# A nanobody against a UPF0331 protein

The starting design was a nanobody modelled against a largely helical surface of a UPF0331 protein from Cytophagales.

Target: MKKEERSFREYMEDMIESIDKILKYIGTISSVNDFLNNDLVIDAVTRNYEIIGEAANKIPLEIRAKYPEVPWKQMYGLRNFAVHDYHKIDHIILWEIAQDHLLKNKTMLESILKTESSQD

Starting binder: QVQLVESGGGLVQPGGSLRLSCVASGFDFNVSPVVFMGWFRQAPGKEREGLSRIYVSDDSVTSYSDSVKGRFTISRDNAKNTVYLQMNSLKPEDTAVYYCAREVFDLDTFEWTDYWGQGTQVTVSS

Backbone model:
Amino acid sequence: MKKEERSFREYMEDMIESIDKILKYIGTISSVNDFLNNDLVIDAVTRNYEIIGEAANKIPLEIRAKYPEVPWKQMYGLRNFAVHDYHKIDHIILWEIAQDHLLKNKTMLESILKTESSQD
Amino acid sequence: QVQLVESGGGLVQPGGSLRLSCVASGFDFNVSPVVFMGWFRQAPGKEREGLSRIYVSDDSVTSYSDSVKGRFTISRDNAKNTVYLQMNSLKPEDTAVYYCAREVFDLDTFEWTDYWGQGTQVTVSS
């Protein structure tokens, strides 16, 4: 039984689930100004970015090295992103990541899960 | 390559006002940039301090540090490619070199790139 494969799969599934939650929460918001004025959505989105970052940090270095095209360092950096002194800048970046990049990141993680599952 | 040139510094009495200007030229080569323009300052023996930022895609989105909120106002004139800092009710503590910055976060590379002007001296002396 491959315990290490099951473990890293769980972390990637957590990342994908949190990406889906962020996209769902932001999908109810029509503009960056509305996002900046919605503390409930900001808190929920920020929490899920932190979950993504923590899970990315727990992916084995061997797996991260195998897929260097994935922005592991940037994903791991999300766990500390919300501690910037100028909260609007941080929140604008989180909004723009969700608009332009989260779906691409999800697709890359799904591809890794498929590739690693098909090895016989 | 982006270039930033500040102007409008000088000597002023406490309680006075100055308006700084920052003219940007050149182009970002980033594919998916998120861009902020801002003002920073550095007094002798202190670290550089962020004062204010404006989101280039929406001039109504601004931020200020507590040390300048209510006294300083950032604004932008897109037609002149210029960012301003209106400084009112100046205090001796505001004496510093003031820097304009362009902070670019690239959503593709997940990296910040910062461009800085050479700075302009502001001296507030009684």

Residues are numbered sequentially along each chain, not by an antibody scheme. In the binder's CDR1, V34 met target E96 and F36 covered target I89 and I92. CDR2 lay against the same isoleucines and hydrogen-bonded to target K88 and E96, while CDR3 reached across target L78, I93 and I97 to D100 and H101. All structures and binding effects described here were computed, not observed in experiments.

## 1. L107K

Binder L107 rested against target E96, I97, D100 and H101. With lysine there, predicted affinity increased, and the variant replaced the starting design as the reference, the basis for further edits and comparisons. K107 kept most of the packing and formed salt bridges with target E96 and D100, probably suiting this acidic patch better than an uncharged leucine.

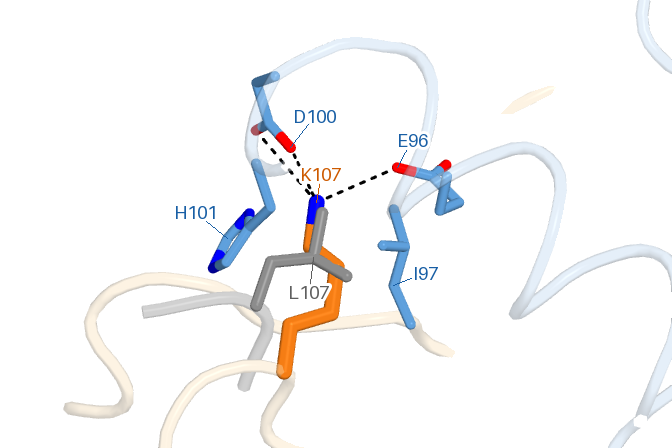
L107K beside target E96, I97, D100 and H101, with the old side chain gray, the new one orange and target residues blue. Each close-up shows one of several predicted models, with close polar atoms joined by dashes; a bond that most other predictions lack is treated as absent in the text.

## 2. V35T + F105Y + K107L

Binder V35 had no lasting target contact, F105 touched target F81 and I93, and K107 paired with target E96 and D100. Predicted affinity decreased. T35 stayed out of contact and Y105 kept the same partners. L107 gained a backbone hydrogen bond to target Q74 but lacked the salt bridges, a likely cost given trial 1. Binder D108, F110 and W112 also lost contacts with target Q74, L78 and I93, respectively.

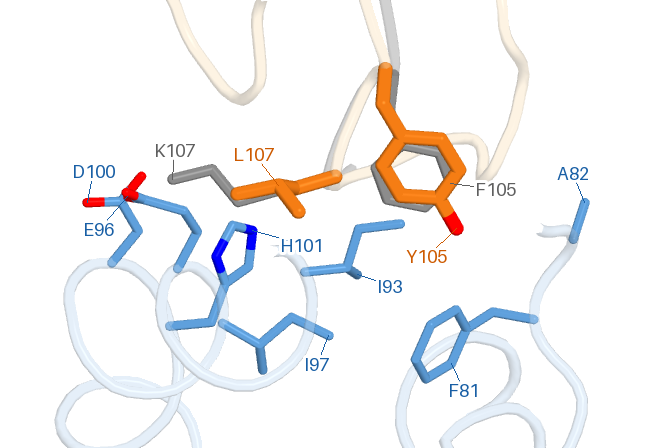
K107L and F105Y with target F81, I93, E96, D100 and H101.

## 3. Y55I

Binder Y55, in CDR2, lay against target V32, I92 and E96 and hydrogen-bonded to that glutamate. Isoleucine brought a large decrease in predicted affinity, and the binder could not be placed reliably. Hydrophobicity alone apparently could not replace tyrosine's ring and hydroxyl.

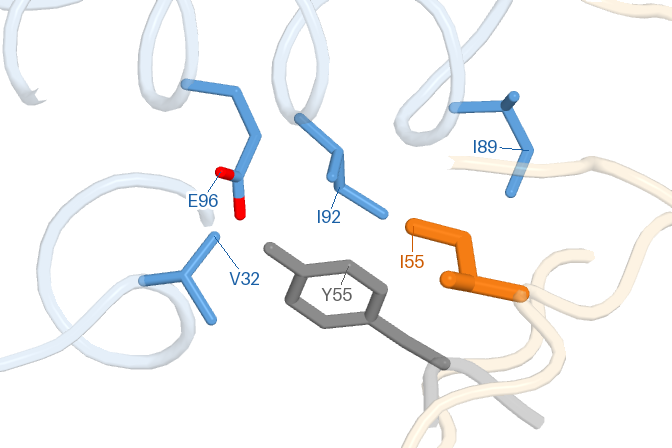
Y55I with target V32, I89, I92 and E96.

## 4. S32I

In CDR1, binder S32 only grazed target H101. The edit decreased predicted affinity. I32 found no stable partner, so it may have left a hydrophobic group exposed at the edge of the interface.

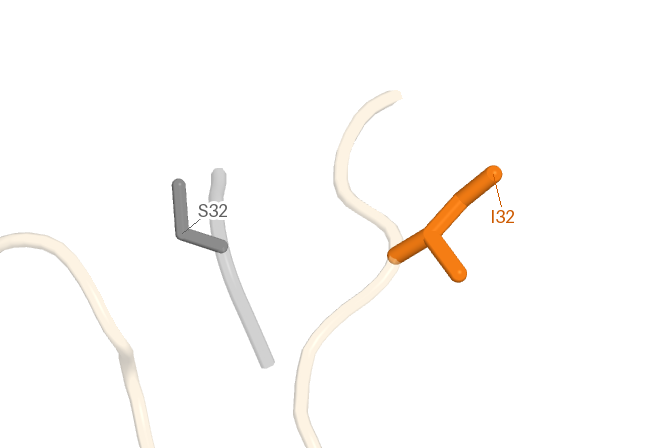
S32I, with the old binder laid onto the new pose and no target residue near enough to draw.

## 5. Y55S

Serine replaced the binder tyrosine that spanned target V32, I92 and E96. Predicted affinity decreased sharply, and no dependable binding arrangement emerged. Serine retains a hydroxyl, but is probably too short to reach the glutamate or fill the ring's space.

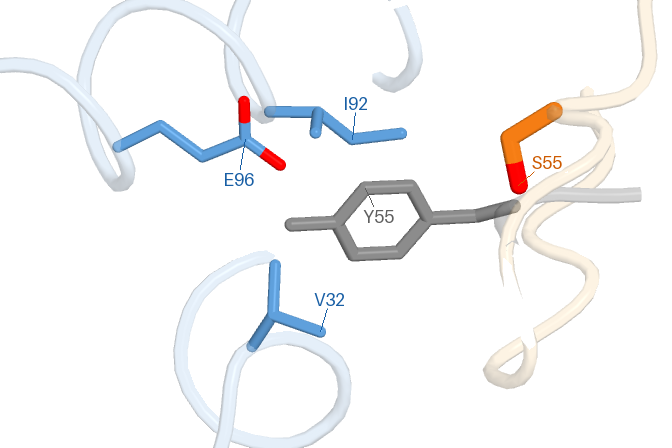
Y55S with target V32, I92 and E96.

## 6. F36W + V61M + F110W

Binder F36 touched target I89 and I92, V61 met target L36, and F110 nestled among target Q74, G77, L78, F81 and I97. A large decrease in predicted affinity followed, leaving the new contacts uncertain. Every edit added bulk, which suggests crowding, though none was tested alone.

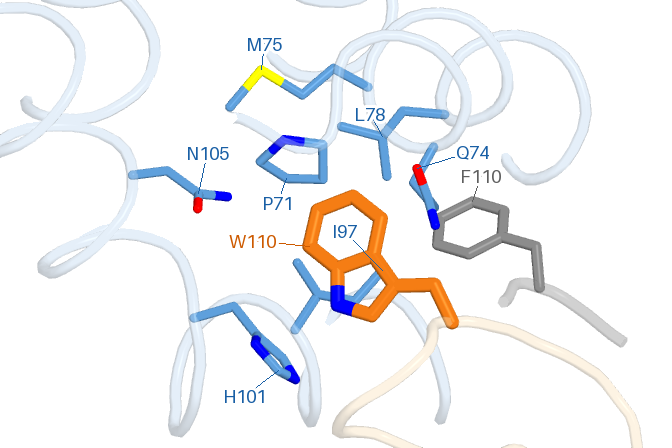
F110W with target P71, Q74, L78, I97 and H101.

## 7. D59S

Binder D59, in CDR2, made no persistent contact with the target. Predicted affinity decreased with serine. S59 likewise had no partner, but binder D108 lost its backbone hydrogen bond to target Q74. The contacts at the edited position did not explain the result.

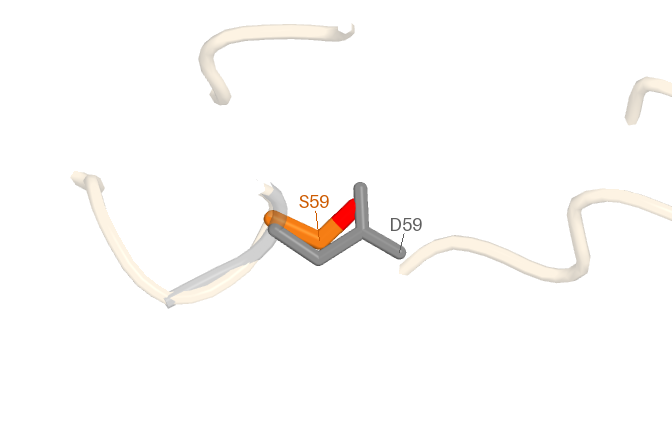
D59S, with no target residue close enough to show.

## 8. K107N

Binder K107 lay along target I97 and H101 and formed salt bridges with target E96 and D100. Asparagine greatly decreased predicted affinity, and the modelled complex became unreliable. It offers neither lysine's charge nor leucine's nonpolar surface, which may be why both served better.

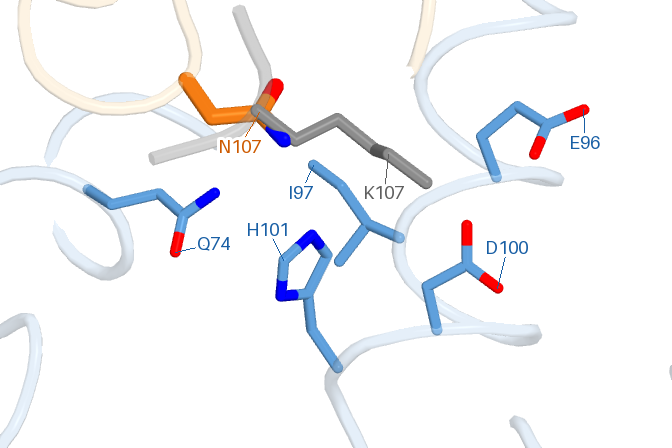
K107N with target Q74, E96, I97, D100 and H101.

## 9. F36S + F110H + W112I

Binder F36 and W112 together covered target I89, I92 and I93, while F110 occupied the patch around target L78. Predicted affinity decreased steeply, with no trustworthy placement of the binder. Losing so much aromatic surface probably undermined hydrophobic packing, although each edit's share was unknown.

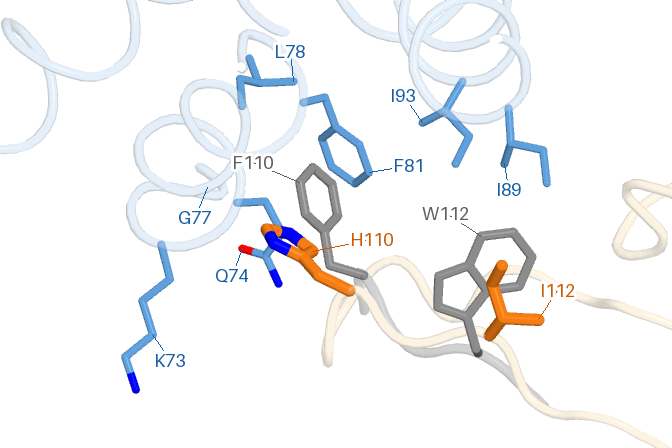
F110H and W112I, laid onto the earlier design's pose, with target Q74, L78, F81, I89 and I93.

## 10. D106N

Binder D106 sat in CDR3 without consistently touching the target. Predicted affinity was essentially unchanged, and the reference was kept. N106 also stayed clear of the target, suggesting that the charge here mattered little.

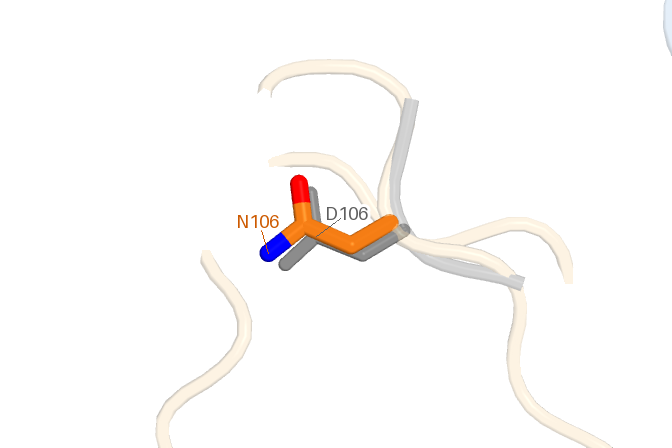
D106N, with no target residue within drawing range.

## 11. V61H + T62Q + D108H

Binder V61 touched target L36, the T62 backbone hydrogen-bonded to target K88, and D108 hydrogen-bonded to target Q74 and H101. Together the edits caused a large decrease in predicted affinity, and the binding geometry was unresolved. Histidine may have fitted poorly against target L36, but the cause could not be isolated.

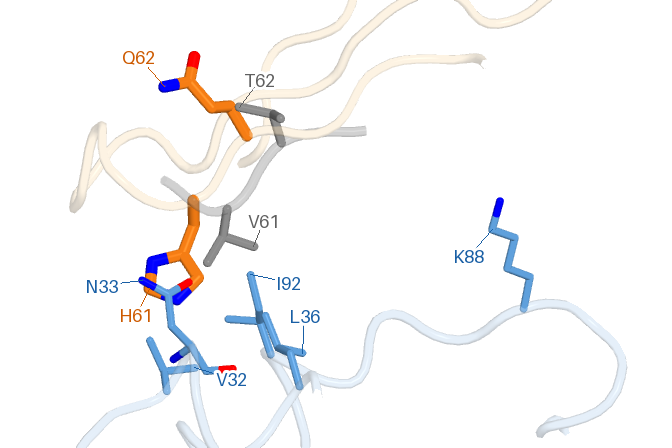
V61H and T62Q with target V32, N33, L36, K88 and I92.

## 12. R53I + Y55F + T62Q

In the binder's CDR2, R53 leaned on target I89, Y55 hydrogen-bonded to target E96, and the T62 backbone bonded to target K88. Predicted affinity decreased greatly, and no convincing complex was found. Phenylalanine cannot make tyrosine's hydrogen bond, a plausible cost, but either accompanying edit could also have been responsible.

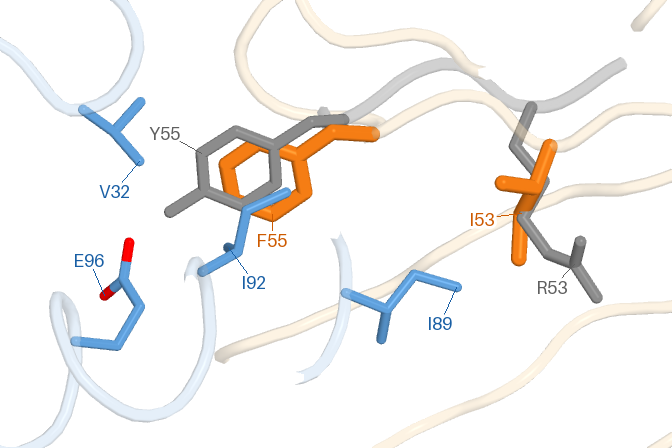
Y55F and R53I with target V32, I89, I92 and E96.

## 13. S32N

Asparagine replaced binder S32, which brushed target H101. Predicted affinity stayed about level, so the edit was not carried forward. N32 settled against that histidine without evident benefit. Together with trial 4, this suggested that the position accommodated polar side chains more readily than a branched hydrophobic one.

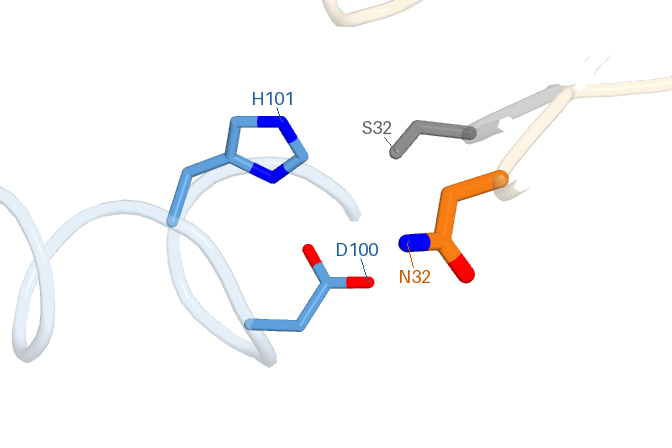
S32N with target D100 and H101.

## 14. F36Y

The ring of binder F36 rested on target I89 and I92. Adding a hydroxyl decreased predicted affinity. Y36 still touched target I92 and gained packing and a hydrogen bond with target D90, but left target I89, while binder T62 lost its backbone bond to target K88. The new bond apparently did not repay the disturbance.

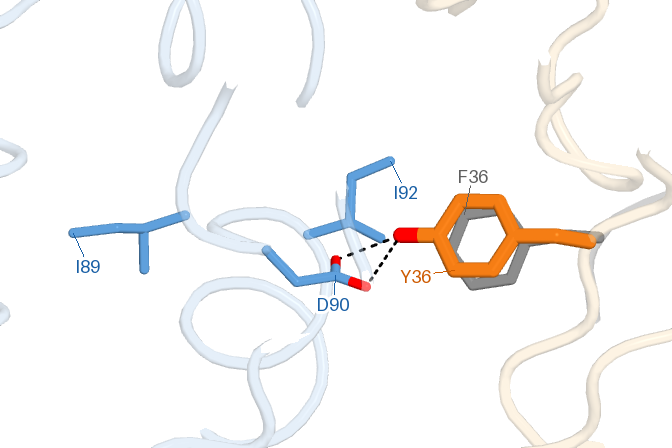
F36Y with target I89, D90 and I92.

## 15. F105W

Binder F105, in CDR3, sat against target F81 and I93. With tryptophan, predicted affinity decreased sharply and the contacts could not be assigned with confidence. The fused rings were perhaps too wide for a space that had admitted tyrosine in trial 2.

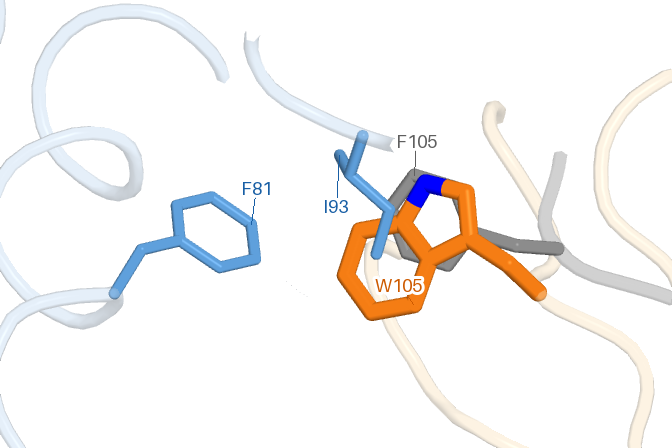
F105W with target F81 and I93.

## 16. F105P

Proline replaced the same binder ring beside target F81 and I93. The decrease in predicted affinity was large, and the binder's position became uncertain. Proline removes the aromatic surface and restricts the backbone, either of which could have disrupted the fit of CDR3.

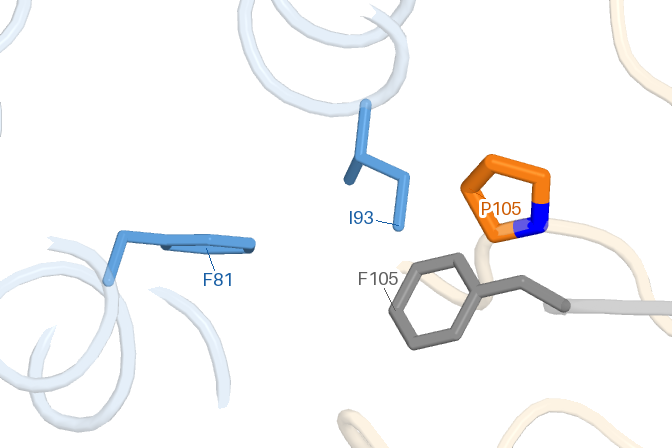
F105P with target F81 and I93.

## 17. Y55E + T109H + F110V

Binder Y55 engaged target V32, I92 and E96, T109 skimmed target Q74, and F110 covered the patch around target L78 and I97. Predicted affinity decreased heavily, without a reliable model of the complex. E55 may have repelled target E96, and V110 may have underfilled its site, but these effects were not separated.

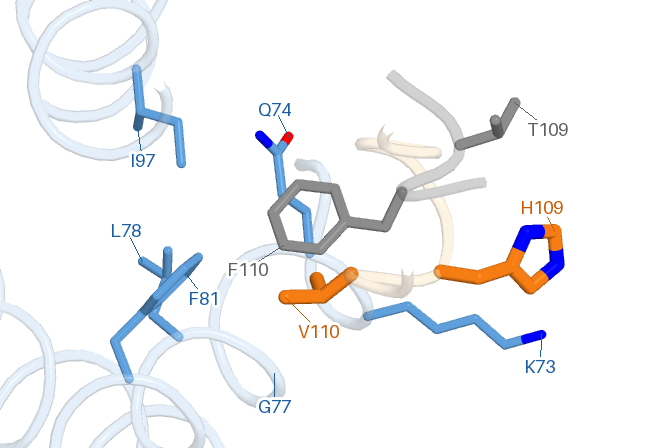
F110V and T109H with target Q74, G77, L78, F81 and I97.

## 18. V31P + E103L + D108L

Binder V31 and E103 had no regular target partners, while D108 hydrogen-bonded to target H101 and, through its backbone, to target Q74. Predicted affinity increased, and this variant became the reference.

L108 lay against target P71 and H101, with a backbone-to-backbone hydrogen bond to target Q74. Elsewhere, binder V34 gained packing with target I93, S60 a hydrogen bond to target N33, and K107 a backbone bond to target Q74. Leucine's nonpolar contact may have helped, but P31 and L103, though still away from the target, could have shaped the loops. No single edit could be credited.

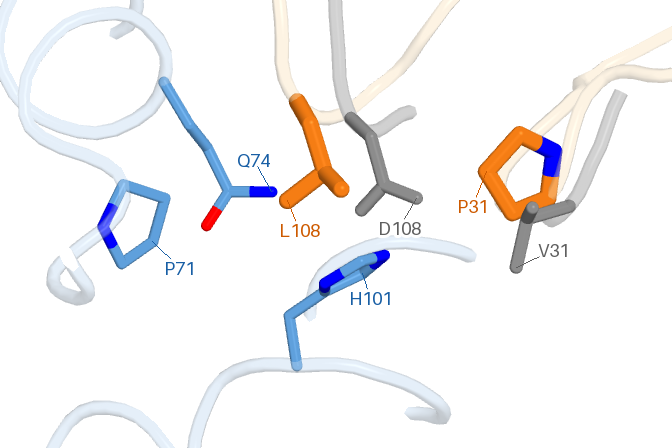
D108L and V31P with target P71, Q74 and H101.

## The final design and what the target favored

The best design carried V31P + E103L + L107K + D108L. Its predicted affinity was far higher than at the start, and its interface was modelled with confidence.

Final binder: QVQLVESGGGLVQPGGSLRLSCVASGFDFNPSPVVFMGWFRQAPGKEREGLSRIYVSDDSVTSYSDSVKGRFTISRDNAKNTVYLQMNSLKPEDTAVYYCARLVFDKLTFEWTDYWGQGTQVTVSS

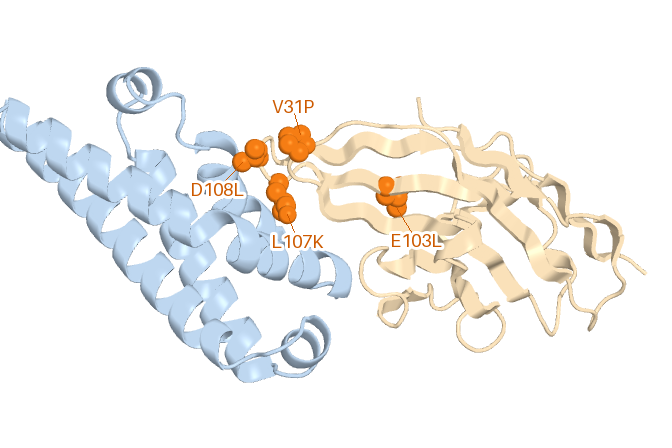
The final complex, with the target pale blue, the binder pale orange and side chains that differ from the start as orange spheres.

The predictions favored aromatic cover for the target's hydrophobic surface: binder F36 on target I89 and I92, F105 on target F81 and I93, F110 around target L78 and I97, and W112 on target I89 and I93. Support for the last two came only from contacts and combined edits.

Around that core, they favored tyrosine at binder position 55, combining packing with a hydrogen bond to target E96, and lysine at 107, pairing with target E96 and D100. The best model also placed binder V61 against target L36 and binder L108 against target P71 and H101, with backbone hydrogen bonds to target Q74 and K88.

The predictions argued against markedly enlarging or shrinking the binder's core aromatics, removing the charge at 107, or putting isoleucine at 32 or serine at 59. They also disfavored gaining a hydrogen bond at the expense of established contacts, as tyrosine did at binder position 36.